# Shaping a minibinder for a bacterial GxxExxY protein

The target is a bacterial GxxExxY protein: MQQIQFIYEQLSYRIIGAIYDVYNNLGPGLKEKTYKDAITIALNKLQISFQREWCVKACYSGVVVGKRFFDFLIDNTIVLEIKIGNYYAPQHMKQTNDYLHVSKLKLAILAYFGSDRVRIKRLVNLY

The starting design is an 83-residue minibinder: SEEIEYAIKAFASLGLRIPPEEADILMAYHQAYMNGDDDAEVKVAAEVVKKYNIDLTEEELRSIIENGDVPAQRKLYEQVAAQ

In silico complex, binder last:
């Protein structure tokens, strides 16, 4: 069996810690934008650079044929996507992974802010 | 197939590179992953870590899968590297 390197371990740890801090302080039931704004504050406190609403374009022969906005691109390396929900959305994961491939980014973190907990999934791009 | 390729990516997100010839494992994981069935996902992952003698408990696997547990994730990577 082949192993995969644990890419961006320390940055992932800091991002995930920020996500838990936000959820633990604000509690459930808030709007997606509220959690995104709180995460912005948390990342700034940690002095982590990021871009919000970062756009990835899929191109064919120089023509844009698709685009996707990610909630955050953190340190130009990790995509972070925020959703309200108690269950993971497989279609969201597939679409995210496709655009990781398009953008040549290696990692996305998906955070689902639920009614009683946050769920966090790590998506590694193998391409 | 697209299902096998997706399962390989899902296992990679867990920290395991499963070869395509492990078709039964990959299809079981794909099915659990696509159904959003965390319990089934944990069970398939537990079978894999047992098969490869990786010293991780089911509780640790569940924490990785459901919570993005970085220390448990690090432990998994270290166990795989020791093989």
């Amino acid at each position: 069996m082949q192993q995969i390197q644990f890419i961006y371990e320390q940055l992932s740890y800091r991002i995930i810690g920020a996500i838990y801090d936000v959820y633990n302080n604000l509690g459930p039931g808030l709007k997606e934008k509220t959690y995104k704004d709180a995460i912005t504050i948390a990342l700034n406190k940690l002095q982590i650079s990021f871009q919000r609403e970062w756009c990835v374009k899929a191109c064919y022969s120089g023509v844009v044929v698709g685009k996707r906005f990610f909630d955050f691109l953190i340190d130009n390396t990790i995509v972070l996507e925020i959703k309200i929900g108690n269950y993971y959305a497989p279609q969201h994961m597939k679409q995210t992974n496709d655009y990781l491939h398009v953008s040549k980014l290696k990692l996305a973190i998906l955070a689902y802010f639920g009614s009683d907990r946050v769920r966090i999934k790590r998506l590694v791009n193998l391409y | 197939s697209e299902e096998i390729e997706y399962a390989i990516k899902a296992f990679a997100s867990l920290g395991l590179r499963i070869p395509p010839e492990e078709a039964d494992i990959l299809m079981a994981y794909h099915q659990a992953y696509m159904n959003g069935d965390d319990d089934a996902e944990v069970k398939v992952a537990a079978e894999v870590v047992k098969k490869y003698n990786i010293d991780l408990t089911e509780e640790e696997l569940r924490s990785i899968i459901e919570n993005g547990d970085v220390p448990a994730q690090r432990k998994l990577y270290e166990q795989v590297a020791a093989q």

Every structure and outcome here comes from computation rather than measurement.

## The target's N-terminal segment and the binder residues around it

The first variant combines A12E in the binder's first helix with Q73Y in its fifth. Ala12 rests against target Leu126, and Gln73 against target Phe6. For predicted binding, the pair is very harmful. The binder can no longer be placed reliably, so there are no new contacts to interpret, and either change could be responsible. The starting design remains the parent sequence, the one on which the next variant is built.

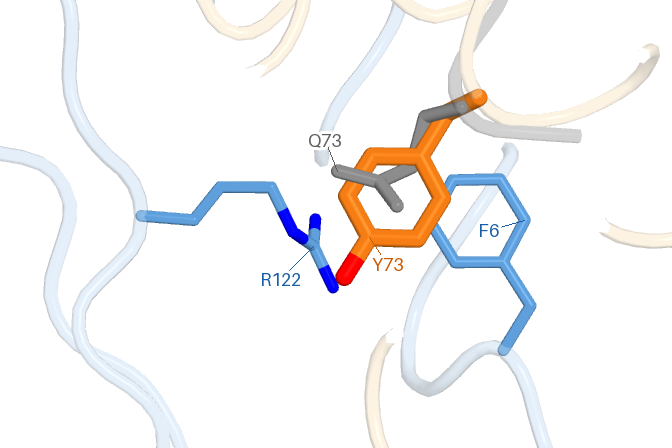
Q73Y near target Phe6 and Arg122, with the old side chain in gray, the new one in orange and target residues in blue. Throughout, dashed lines are the polar contacts of just the one model drawn; the text counts only contacts that most of the models share.

R17K alters the loop after the binder's first helix, where Arg17 touches target Ile4. Modelled binding holds about level. Lys17 keeps the Ile4 contact and adds a hydrogen bond to target Gln2, suggesting that one long, positive side chain can stand in for the other. The change is not kept.

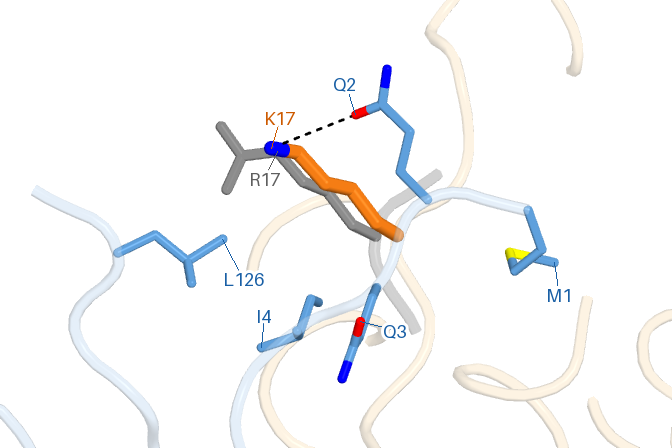
R17K beside target Met1, Gln2, Gln3, Ile4 and Leu126.

R74F replaces a fifth-helix arginine that lies against target Phe6 and Glu9 and forms a salt bridge with the latter. The change is predicted to make the design bind far worse, and no dependable arrangement emerges. Arginine offers both a hydrocarbon stem for packing and a charged tip for Glu9. Phenylalanine cannot supply the charge, which may explain the loss.

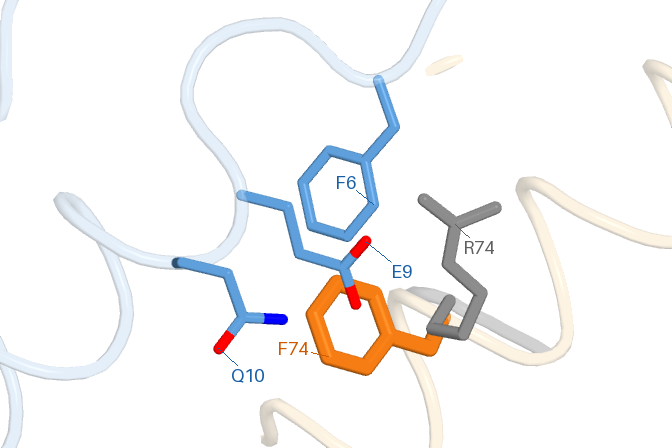
R74F laid onto the earlier design's pose, with target Phe6, Glu9 and Gln10.

## The target's C-terminal strand and the flanking contacts

Next, S13F is paired with I18K. Binder Ser13, in the first helix, hydrogen-bonds to the backbone of target Arg122, while loop residue Ile18 has no lasting target contact. Carrying both, the binder is severely impaired in predicted binding relative to the parent sequence, and its position becomes uncertain. A bulky ring may crowd the target strand, or lysine may disturb the binder's own packing.

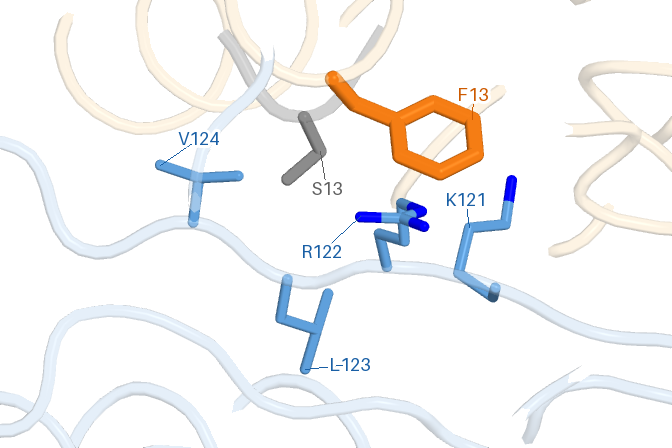
S13F alongside target Lys121, Arg122, Leu123 and Val124.

S13N changes the same serine, with its bond to the Arg122 backbone, and comes with E59A at a fourth-helix position that does not steadily touch the target. With these changes, the modelled complex seems more tightly bound, and both enter the parent sequence. Asn13 hydrogen-bonds to target Arg122 and leans on Val124. Elsewhere, binder Val70 gains contact with target Ser12, and binder Tyr77 bonds to the backbone of target Gln5. Asparagine plausibly adds reach while staying polar, though its effect cannot be separated from that of E59A.

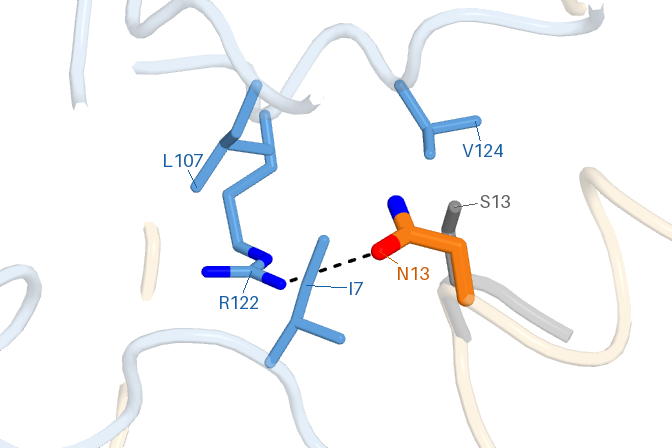
S13N with the old binder laid onto the new pose, near target Ile7, Leu107, Arg122 and Val124.

Q73P and Y77R both fall in the fifth helix. Gln73 touches target Phe6, and Tyr77 spreads across Ile4, Gln5 and Phe6 while bonding to the Gln5 backbone. Given these changes, the binder is expected to bind far worse. No reliable complex is found. Proline tends to break helices and arginine gives up the aromatic ring, so either could undo this patch.

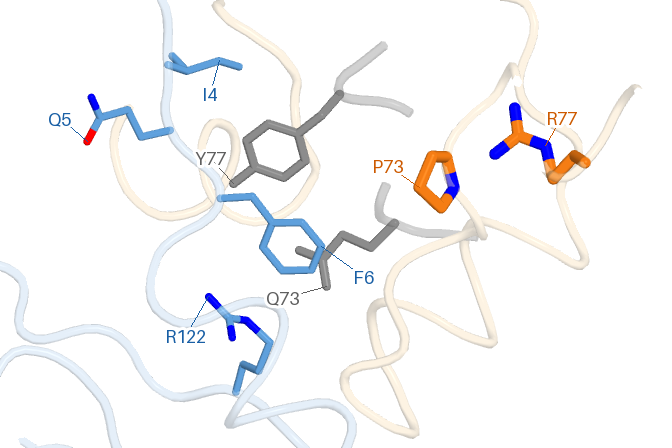
Y77R and Q73P laid onto the earlier design's pose, with target Ile4, Gln5, Phe6 and Arg122.

Y33E puts an acid in the second helix. In the current parent sequence, Tyr33 sits against target Leu123 and Leu126 and hydrogen-bonds to the backbone of Val124. The change does great harm to computed binding. The binder shifts, and Glu33 meets target Met93 and forms a salt bridge with Lys121. Binder Tyr6 and Asn13 find new contacts, but Tyr6 leaves target Leu126 and Tyr127, and binder Lys9 also leaves Leu126. A new charge pair apparently cannot replace a ring fitted against leucines.

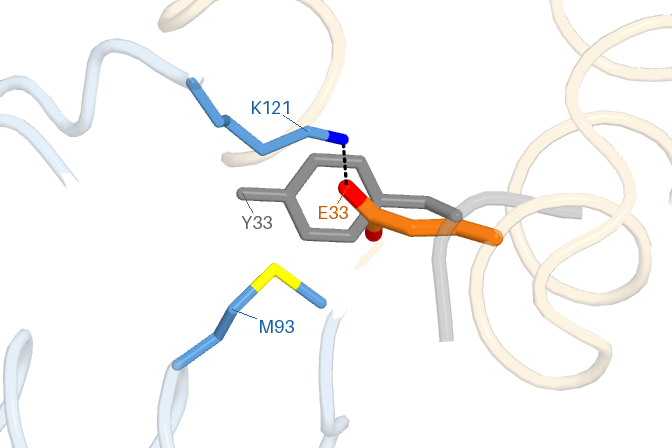
Y33E with the old binder laid onto the new pose, beside target Met93 and Lys121.

I65Y enlarges a fourth-helix residue that only grazes target Ile120 and Lys121. Predicted binding worsens sharply, leaving no trustworthy placement. Such light contacts do not explain the loss. Ile65 may support the binder's fold, or tyrosine may crowd the spot where neighboring Glu66 pairs its backbone with that of target Ile120.

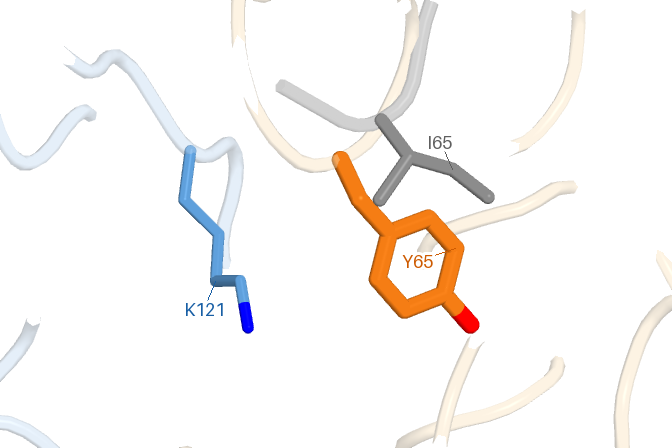
I65Y next to target Lys121.

## Around the target's Ile4

L16Q and Q73A change a binder loop leucine that brushes target Ile4 and the glutamine that lies on target Phe6. Together they make the design bind far worse in the prediction, with no settled position on the target. Losing a hydrophobic side chain could loosen the loop, and alanine could leave Phe6 less covered, but neither idea is tested alone.

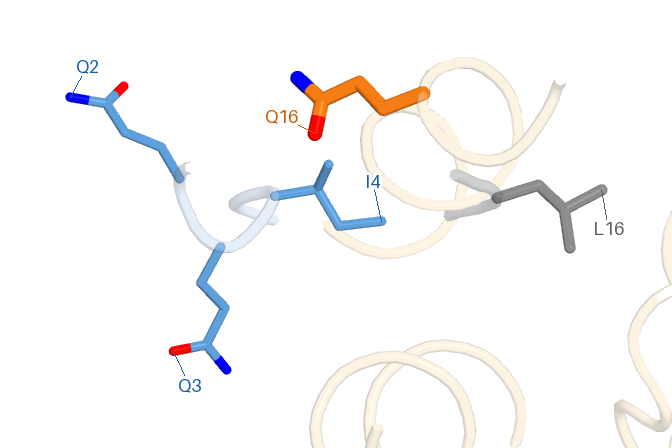
L16Q laid onto the earlier design's pose, near target Gln2, Gln3 and Ile4.

A12E now appears by itself, in a parent sequence whose Ala12 touches target Ile4. Carrying it, the binder is improved in predicted binding, and the change is kept. Glu12 still touches Ile4 and gains no salt bridge, so the contacts give no clear reason, although its longer side chain may offer more surface. This casts suspicion on Q73Y in the first variant, with the caveat that the parent sequence and the surroundings of position 12 have changed since then.

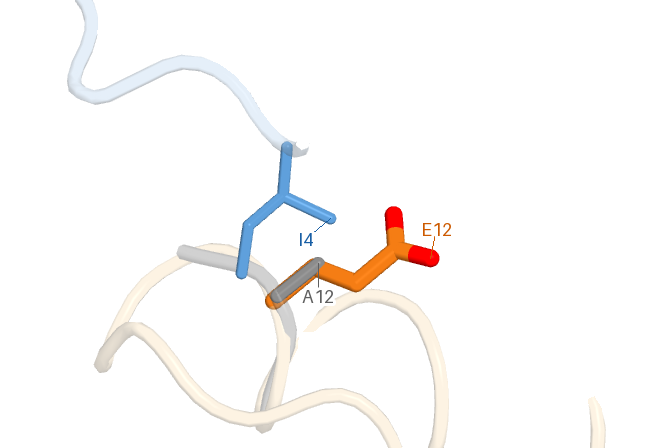
A12E beside target Ile4.

## The two ends of the target chain

Y6F is combined with R17K. Binder Tyr6, in the first helix, lies against target Leu126 and Tyr127, while Arg17 now touches target Met1 and bonds to the Gln2 backbone. With both changes, the modelled complex seems much more loosely bound. Lys17 preserves the arginine's contacts and adds Ile4, but Phe6 retains only Leu126. Farther away, binder Asn13 loses a hydrogen bond to target Arg122, Tyr33 its bond to Val124, and Asp38 its salt bridge to Arg119. The local loss points tentatively to position 6.

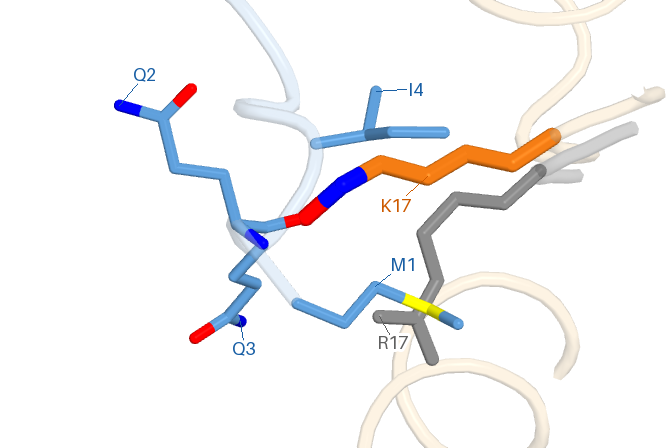
R17K with target Met1, Gln2, Gln3 and Ile4.

Another variant joins I4E to Y6F. The binder's own Ile4 has no stable target contact, whereas nearby Tyr6 covers target Leu126 and Tyr127. Given this pair, the binder is expected to bind far worse. Glu4 finds no steady partner, and Phe6 again loses Tyr127. Binder Asn67 gains a hydrogen bond to target Tyr20, but Arg17 parts from target Met1, Tyr33 from Leu126, and Glu66 from its salt bridge with Arg119. Y6F, shared with the previous variant, is the natural suspect.

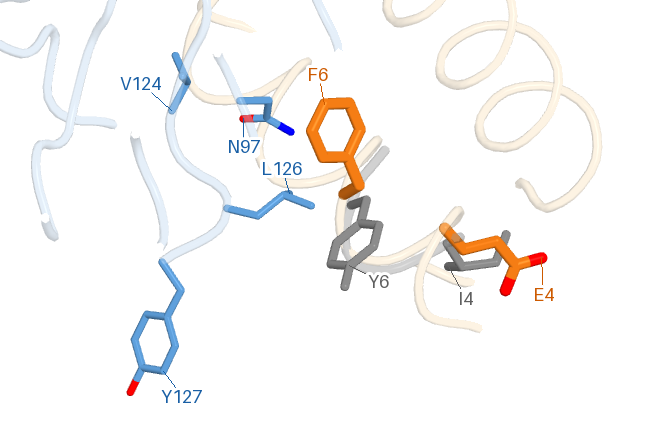
Y6F and I4E with target Asn97, Val124, Leu126 and Tyr127.

Y6F alone removes just the hydroxyl from the ring that touches target Leu126 and Tyr127. For predicted binding, this is very harmful. Phe6 only skims Leu126, binder Asn13 loses a hydrogen bond to target Arg122, and binder Arg17 leaves target Met1. Y6F could therefore account for both preceding results. Tyr6 shows no hydrogen bond to the target, so the hydroxyl's role is unclear, but it may help hold the ring against Tyr127.

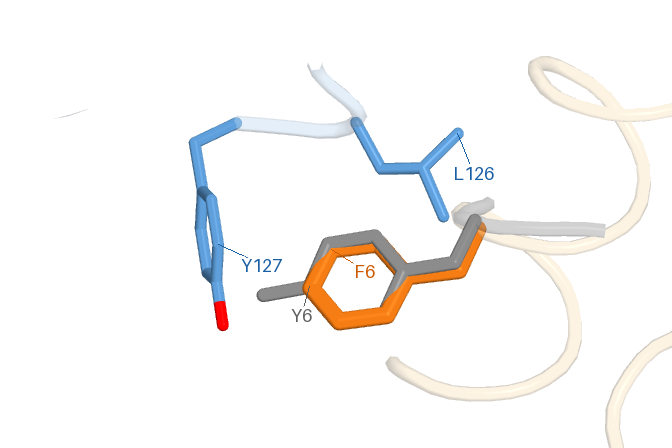
Y6F beside target Leu126 and Tyr127.

## The leucine patch and the salt bridges

Y33W and E66W introduce tryptophans into the second and fourth helices. Tyr33 contacts target Leu123, Leu126 and the Val124 backbone. Glu66 forms salt bridges with target Arg117 and Arg119, and its backbone bonds to Arg117 and Ile120. Computed binding worsens greatly. Trp33 lies against Met93, Lys121 and Leu123 without the Val124 bond, while Trp66 rests on Arg117 and keeps the Ile120 bond but no salt bridges. Among other rearrangements, binder Tyr6 loses target Tyr127. Extra bulk seems a poor trade for these polar contacts, though the blame cannot be divided.

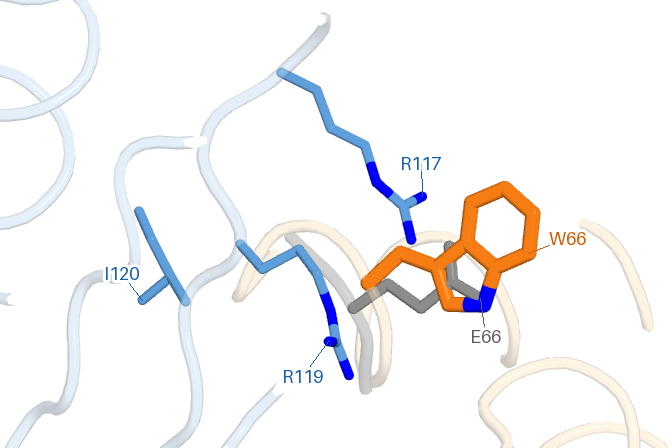
E66W near target Arg117, Arg119 and Ile120.

A10T comes with R74M. Binder Ala10, in the first helix, lightly touches target Val124 and Leu126, and Arg74 lies on target Phe6 and pairs with Glu9. These changes are predicted to make the design bind far worse, and its placement becomes unreliable. Threonine may crowd a tight spot. Methionine, like phenylalanine earlier, removes the charge facing Glu9, which fits the idea that hydrophobic packing is not enough at position 74.

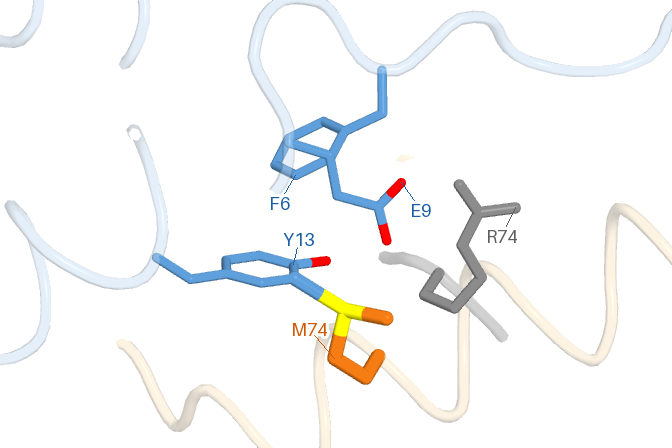
R74M near target Phe6, Glu9 and Tyr13.

Y33I and D38S both shorten side chains. Tyr33 holds target Leu123, Leu126 and the Val124 backbone, while third-helix Asp38 touches target Tyr88 and forms salt bridges with Arg119 and Lys121. Carrying them, the binder falls far below the parent sequence in predicted binding. Ile33 makes only glancing contact with target Met93, as does Ser38 with Tyr88. Binder Gly68 gains a backbone bond to target Ile120, but the losses elsewhere again include Tyr6 against Tyr127. Both replacements probably lack the reach and chemistry of the originals.

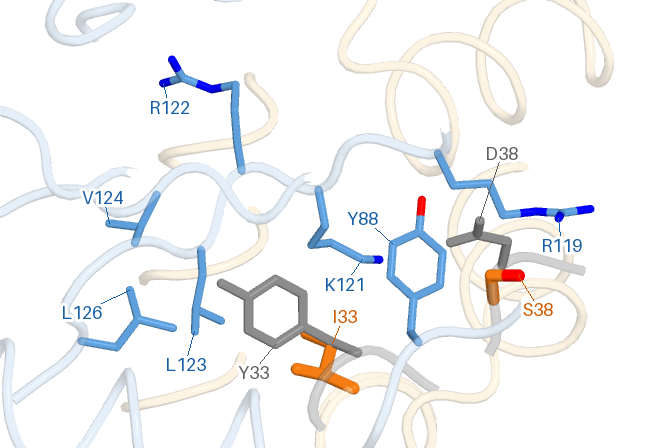
Y33I and D38S with target residues including Tyr88, Arg119, Lys121, Leu123, Val124 and Leu126.

R17K is paired with H30L. Binder Arg17 touches target Met1 and bonds to the Gln2 backbone, and His30, in the second helix, has no persistent target contact. With these changes, the modelled complex seems more tightly bound, and both are kept. Lys17 settles against target Ile4, while Leu30 just reaches target Leu126. Leucine may extend the hydrophobic surface near Tyr33 or steady its helix. R17K made little difference alone, but that was in the starting design, so the gain belongs to the pair.

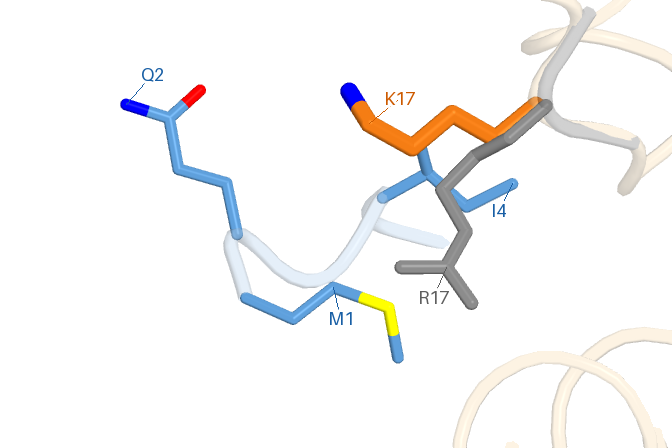
R17K near target Met1, Gln2 and Ile4.

## The whole interface

The best design carries A12E, S13N, R17K, H30L and E59A. It is predicted to bind far better than the starting design, with a confidently modelled interface.

Its sequence is: SEEIEYAIKAFENLGLKIPPEEADILMAYLQAYMNGDDDAEVKVAAEVVKKYNIDLTEAELRSIIENGDVPAQRKLYEQVAAQ

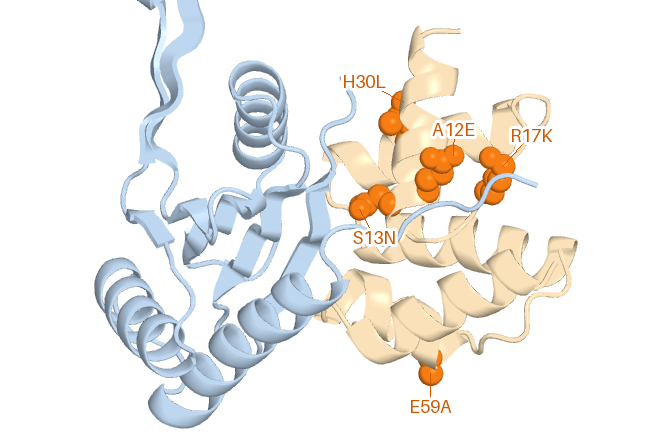
The final complex, with the target in pale blue, the binder in pale orange and side chains that differ from the start as orange spheres.

At the target's C-terminal end, the predictions favor tyrosines at binder positions 6 and 33. Tyr6 covers Leu126 and Tyr127, while Tyr33 combines packing against Leu123 and Leu126 with a bond to the Val124 backbone. Nearby, they favor a modest polar side chain such as Asn13 facing target Arg122. The target's basic stretch of Arg117, Arg119 and Lys121 is met by binder acids Asp38, Glu41 and Glu66, although none was changed alone.

At the target's N-terminal end, the favored design leaves its fifth helix intact. Val70, Gln73, Arg74 and Tyr77 gather around target Phe6, and Arg74 supplies a positive charge for Glu9. Long side chains at binder positions 12 and 17 lie against target Ile4.

The predictions argue against phenylalanine at position 6, tyrosine at 65, replacing Tyr33 and removing the charge at 74. Changes at 73 also fare badly, though always in company. The predicted gains come from adjusting residues around the tyrosines and salt bridges while leaving those anchors in place.